Side-chain recognition between a helical minibinder and a VOC family protein

The starting design was a helical minibinder of 90 residues, set against a VOC family protein from Microbacteriaceae.

Target sequence: MRCHRAPTVLGSGQSEERDPLPVRTESQLGEPCWIDLETRDPARSIAFYGAFLGWRAVDTGADSGRYTMFFHGDAAVAGLTIQDPSGGNRDFWTTFLASDNVDETVQAANAAGATVFAPPQTIGDQGRLAVLTDPAGAAVGIWEAGFFAGFGADNEIGTPVWHELITRDFPAAIAFYEQVFGWTPIPLSDTTDFRYSTFGHDESMTGGVCNADAMLPEGVPSHWQVYIGVANVRAAAARVPELGGTVLREPWDSDFGTFAQIADATGAAFLLGQVQPEVS

Starting design: MSRRERIRELLKRFLDKAEEIAAKFDTEDKDRKILALLIALGRWFYRMGVLSREAVLMYLRKFKEVVSKSKDPEIRERITRLAEELERKI

The two are predicted to dock like this:
Amino acid sequence: MRCHRAPTVLGSGQSEERDPLPVRTESQLGEPCWIDLETRDPARSIAFYGAFLGWRAVDTGADSGRYTMFFHGDAAVAGLTIQDPSGGNRDFWTTFLASDNVDETVQAANAAGATVFAPPQTIGDQGRLAVLTDPAGAAVGIWEAGFFAGFGADNEIGTPVWHELITRDFPAAIAFYEQVFGWTPIPLSDTTDFRYSTFGHDESMTGGVCNADAMLPEGVPSHWQVYIGVANVRAAAARVPELGGTVLREPWDSDFGTFAQIADATGAAFLLGQVQPEVS
Amino acid sequence: MSRRERIRELLKRFLDKAEEIAAKFDTEDKDRKILALLIALGRWFYRMGVLSREAVLMYLRKFKEVVSKSKDPEIRERITRLAEELERKI
């Protein structure tokens, strides 16, 4: 059993009380356990998420001071890594799935048709990571927890609420994540217009896989995307341009909720999902 | 009460009762694990406001389809009855 409940790792042992947000303490194999923003302009990224979501940025000192954590209240909700300005065309979010042994997971993934982009590497005493693309080309990270286990909170306003794989090869994706990550997908819909399976762990439902080959523009690869919960999607989306971001897809209502797609001030894309308040 | 608010209340009651039934089974039981995932999906619908009649009916149809394959008659009978009660009210 991994241990990942350590408020003292935040460097703020002065605080006696914390935000009442639910605290997530453990992750299962294949469960989305972390998201990380790779940015060429960390100051601008920090300013955007601080103003937009109330996220507080803390330089953890990890990786020689190049790693920042975002907090919602006292709960860690995302990381921020400085990317080489010459290395990429835009900033992006990466979804990380939990593993008990990143070396074994990468070996299994490679045997199942994945391509390893970043081989297993140790991050101090915090854990180990690797990055790969699944057989349909979607990039995804793998996190083996050491001291740091991932999200301190999720499924609340201001936190990640859904992790979604948009894939050009639905059967291959389902088979891969079942084989490598032990998923038990639940087919929600299997029609020509809407093929979607959900996945979860224990008593939590955390994400889905959508067949999007017919919907994705030519040349756009399979990819993971994250939904951040907000109280009012339309109001939140209206603030995005004022903060230097872009509304990529205007708010829409669907049978499955109210959503919008945005890019932050440095061009990293994510989605908004409207979260309903608890009813007593 | 709006239709959406009524569906939300009914869905919550369905999920609470389904969870009570599931809790009576061994945590390692395969039917319990699948039921827990279906309940978790419904909890997500509730939290995200996925409350259109069509979405909830699709969820309940999938729920009943999976439950009908259970070898435990209590799971089949009780959960199907709960799902059908909700279907009639929405």

The binder's second helix lay across the target's strands and neighboring loops. Its Leu37, Leu38 and Leu41 covered a patch including the target's Ile186, Thr198 and Met205, while Trp44, Phe45 and Met48 reached Val161, Trp162, Phe256 and Val275. The third helix met the target at Pro187, Leu188 and Asp255. Below, residues numbered up to 90 are the binder's unless stated otherwise, and higher numbers are the target's.

All structures and effects described here were predicted by a model, and none was checked by experiment. Each step was made on, and compared with, the best design so far, and its swaps were kept only if the ranking improved.

The first step, Y46I, left the ranking about the same. Tyr46 had only grazed Val279, and isoleucine only grazed Gln276, which suggested that this position contributed little in the starting pose.

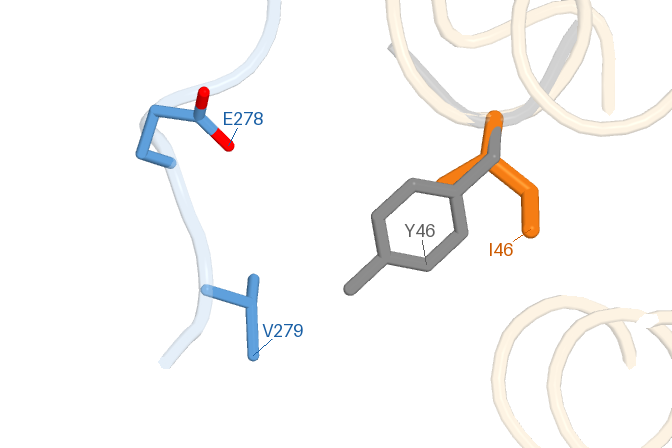
Y46I is shown near the target's Glu278 and Val279, with the old side chain in gray, the new one in orange and target residues in blue. Each close-up shows one of several predicted models, with close polar atoms joined by dashes; a bond that most other predictions lack is treated as absent in the text.

L41D with L51K was neither favored nor disfavored by the calculation. Aspartate gave up the leucine's packing on Met205 but hydrogen-bonded to Thr198. Lys51, replacing a leucine that hardly reached the target, formed a salt bridge with Asp253 and hydrogen bonds to Thr258 and the Asp255 backbone. These polar gains may have offset the lost packing.

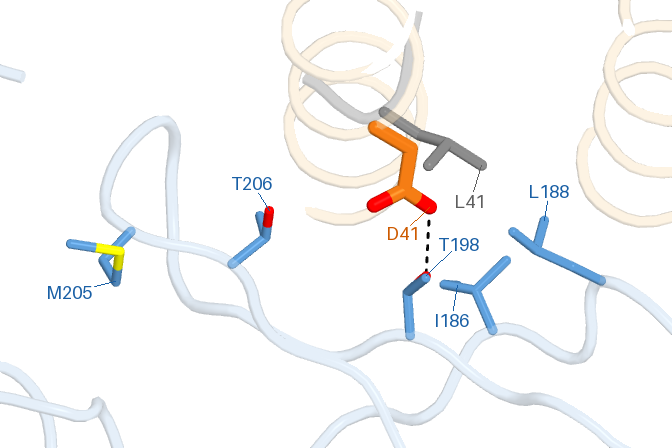
L41D is shown with the target's Ile186, Leu188, Thr198 and Met205.

R8Y with L41N ranked worse. Arg8 had hydrogen-bonded to the Pro277 backbone, and Leu41 had rested on Thr198 and Met205. The variant could not be placed reliably, so its contacts were unknown, and either swap could have been responsible.

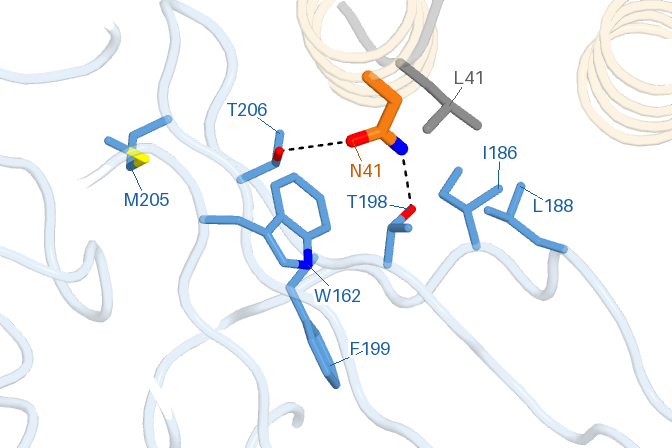
L41N is shown among the target's Trp162, Ile186, Thr198 and Met205.

A40W made no appreciable difference to the ranking. Alanine had packed on Glu203, Ser204 and Met205. Tryptophan kept the latter two and reached Trp162 and the target's Arg2, while Lys33 paired with Asp202 and Met58 left Leu188. There was apparently room for a large ring, but no net reward.

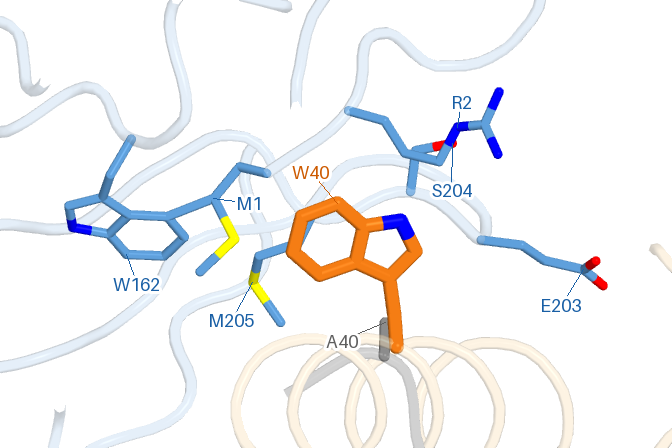
A40W is shown beside the target's Arg2, Trp162, Ser204 and Met205.

With G49P and K62F, the design ranked far lower. Gly49 had lain just within reach of Gln276, and Lys62 had packed on Pro187 and hydrogen-bonded to its backbone. No dependable pose emerged. Proline may have strained the turn after the second helix, and phenylalanine could not supply the lysine's hydrogen bond, but the two effects were not separated.

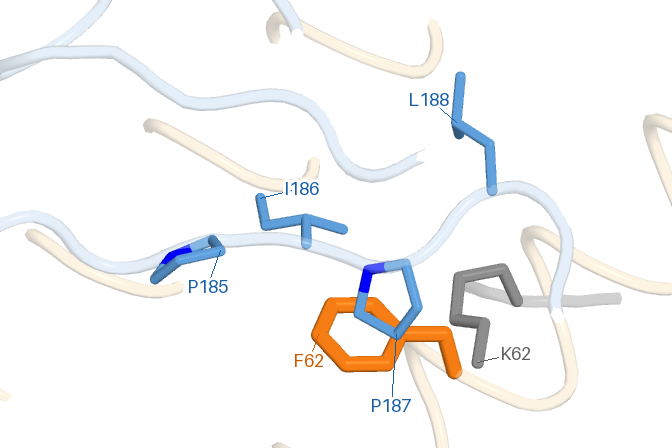
K62F is shown next to the target's Ile186, Pro187 and Leu188.

R4E with L37Y ranked level with the best design so far. Position 4 went from slight contact to none that persisted. Tyr37 kept the leucine's packing on Ile186 and Gly200, lost Met205, and hydrogen-bonded to Thr184 and the Gly200 backbone. Leu38 and Leu41 also lost some packing, perhaps cancelling the gain.

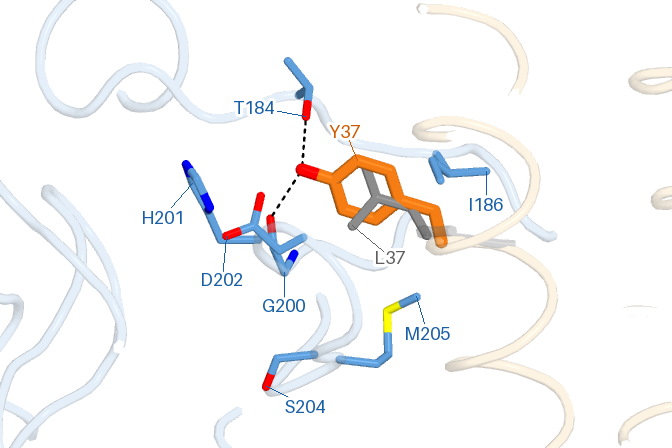
L37Y is shown with the target's Thr184, Ile186, Gly200 and Met205.

The calculation was similarly indifferent to L37F with L51R. Phenylalanine exchanged Thr184 and Met205 for Thr198 and Phe199. Arg51, like the earlier lysine, bridged to Asp253 and hydrogen-bonded to Thr258, while Val50 came away from Phe256. The contacts seemed to have been redistributed more than improved.

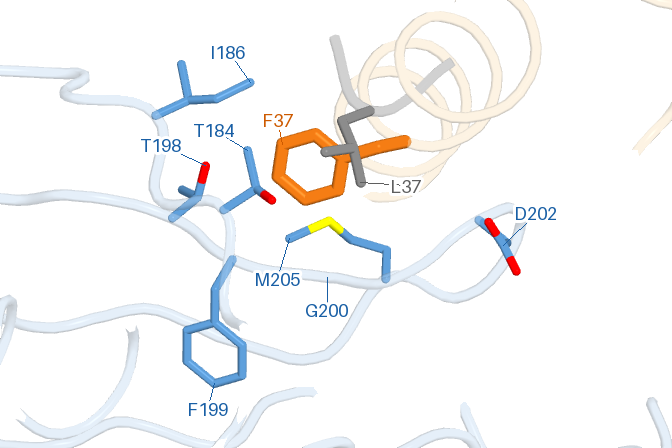
L37F is shown against the target's Ile186, Thr198, Phe199 and Gly200.

After K12P, the ranking was essentially unchanged. Neither lysine nor proline held a lasting contact with the target. Proline usually disrupts a helix, and the contacts did not reveal why it was tolerated here.

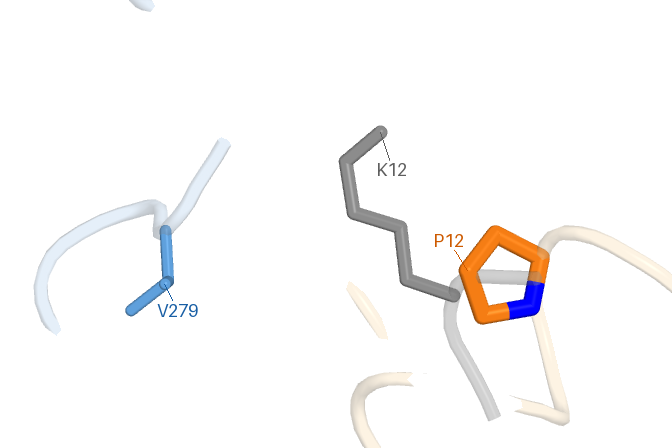
K12P is shown with the target's Val279.

L38E with R47M was expected to give a weaker binder. Leu38 had packed on Ile186, and Arg47 had lain against Asn155 with a backbone hydrogen bond to Gln276. The new pose was uncertain. A carboxylate beside Ile186 could have been costly, as could the loss of a positive charge near this acidic surface.

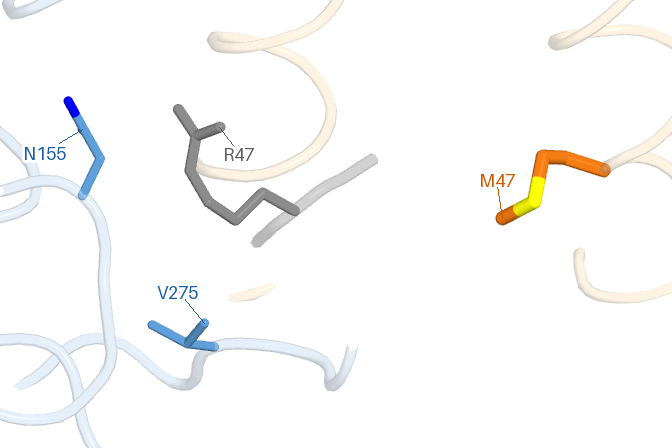
R47M is shown near the target's Asn155 and Val275, with the variant laid onto the earlier design's pose.

M48H with L51A ranked about as well as the best design so far. Histidine preserved the methionine's packing on Val161 and Val275, though not on Gly273, and Ala51 made no lasting contact. A compact ring appeared able to stand in for Met48, and Leu51 seemed dispensable.

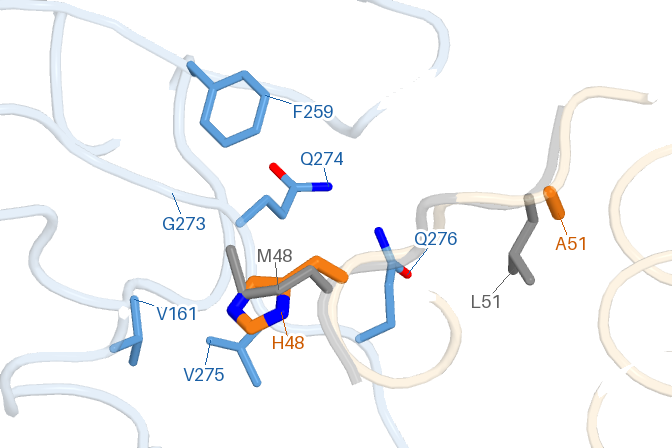
M48H and L51A are shown with the target's Val161, Gly273, Val275 and Gln276.

The calculation disfavored M48Q with V50W. Met48 had sat against Val161 and Val275, and Val50 against Phe256, but the variant found no convincing placement. Glutamine may have packed less well than methionine or histidine, or tryptophan may have crowded the Phe256 loop.

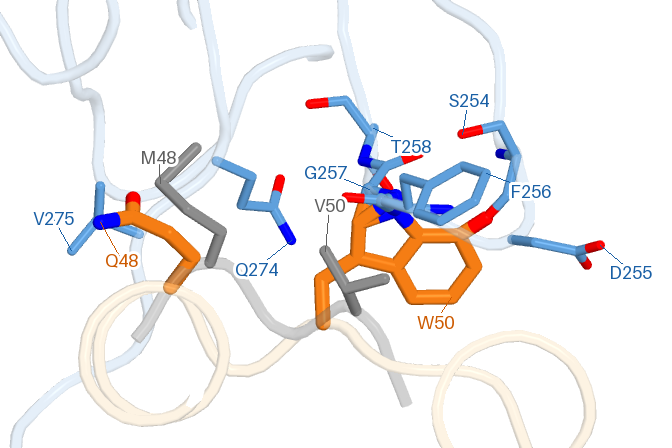
M48Q and V50W are shown around the target's Asp255, Phe256 and Val275.

L41N with M48Y ranked much worse. The pair replaced both the leucine on Thr198 and Met205 and the methionine on Val161 and Val275, leaving no trustworthy pose. Tyrosine may have been too large where histidine had fitted. Asn41 was also suspect, having now appeared in two disfavored pairs, although the tolerated Asp41 variant argued against polarity alone as the cause.

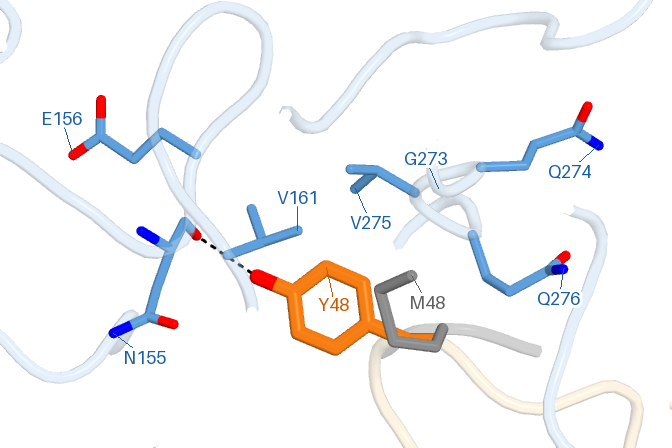
M48Y is shown among the target's Asn155, Val161, Gly273 and Val275.

A40Q ranked higher and was carried forward. Glutamine only brushed Glu203 and Met205, where alanine had packed, and Leu41 lost Met205. Lys33 gained a salt bridge with Asp202, but it had done so with A40W to no benefit. An amide plausibly suited this polar loop, yet the contacts did not account for the gain.

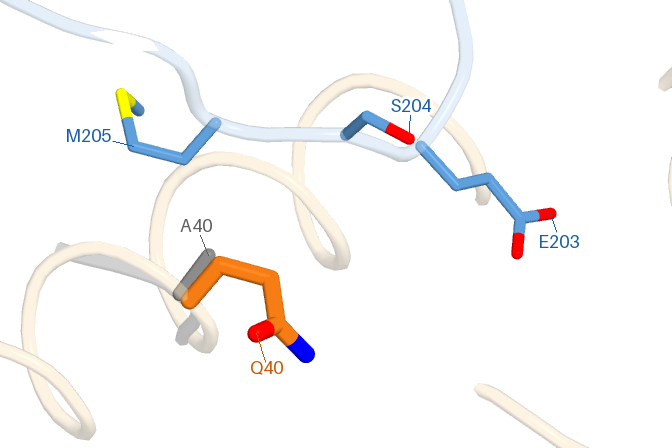
A40Q is shown beside the target's Glu203, Ser204 and Met205.

R43Y with E85R, added to the Gln40 design, was strongly favored by the calculation, and both swaps were kept. Neither original residue had held a steady contact. Tyr43 now hydrogen-bonded to Glu278, and Arg85 formed a salt bridge with Glu203. The binder also shifted, bringing Arg3, Arg6 and Ile7 of its first helix onto Asp255, while Arg32 and Lys33 gave up their salt bridges to Glu203 and Asp202. Better charge matching and the new seating probably contributed, but neither swap could be credited alone.

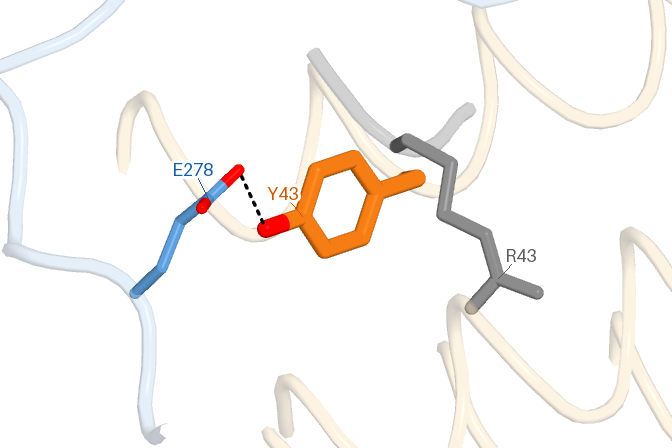
R43Y is shown with the target's Glu278.

T27D with L37N brought no real change in rank. Position 27 had no stable contact before or after. Asparagine retained the leucine's packing on Ile186 and Gly200, added Met205 and hydrogen-bonded to the His201 backbone, while Ile34 left Thr184. Position 37 again appeared permissive.

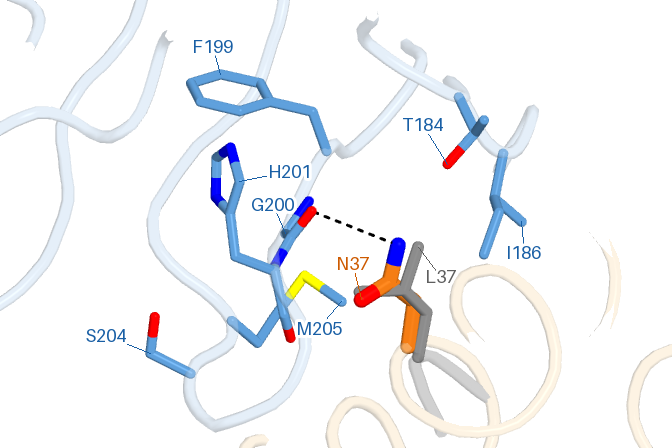
L37N is shown with the target's Ile186, Gly200, His201 and Met205.

For A36R with R88W, the ranking stayed about where it was. Arg36 formed a salt bridge with Asp202, which alanine had scarcely reached, but Arg78 lost its own bridge to that residue, so one partner may simply have displaced another. Position 88 only skimmed Val279 with either side chain.

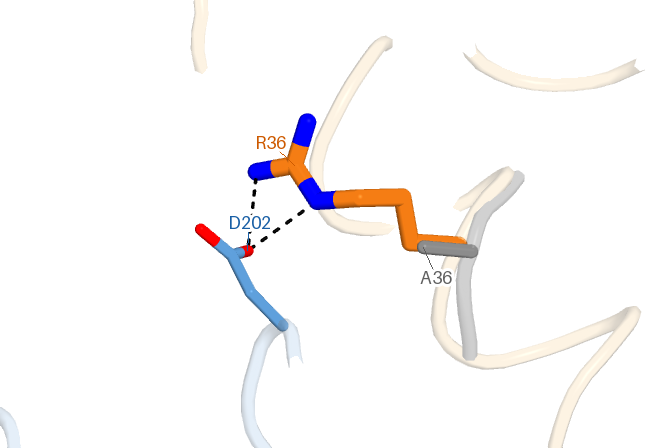
A36R is shown with the target's Asp202.

The best design overall carried A40Q, R43Y and E85R. It ranked far above the starting design, and its interface was predicted with confidence.

Final design: MSRRERIRELLKRFLDKAEEIAAKFDTEDKDRKILALLIQLGYWFYRMGVLSREAVLMYLRKFKEVVSKSKDPEIRERITRLAERLERKI

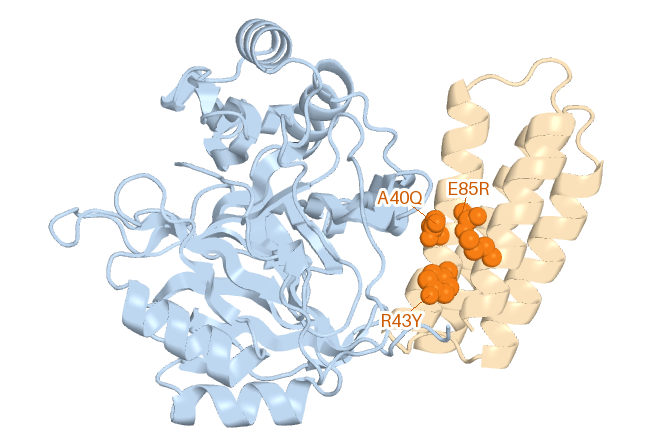
The final complex is shown with the target in pale blue, the binder in pale orange and the side chains that differ from the start as orange spheres.

For this target, the predictions favored a largely nonpolar center carried by the binder's second helix. Leu38 and Leu41 covered Ile186, Trp44 lay on Val161 and Trp162, Phe45 and Val50 met Phe256, and Met48 packed on Phe259 and Val275. From the first helix, Ile7 joined them at Phe256, and Leu10 and Phe14 covered Leu188. Position 37 accepted aliphatic, aromatic and amide side chains.

Around that center, the predictions favored positive charges and hydrogen-bond donors facing the acidic loops: Arg6 at Asp255, Gln40 and Arg78 at Asp202, Arg85 at Glu203, Arg47 at Glu156 and Glu278, and Tyr43 and Lys89 at Glu278. Added salt bridges from positions 36 and 51, however, came with no net gain.

The swaps to avoid were R8Y with L41N, G49P with K62F, L38E with R47M, M48Q with V50W, and L41N with M48Y. Each was disfavored as a pair in the starting design, so the evidence cautioned against disturbing established contacts without convicting any single swap.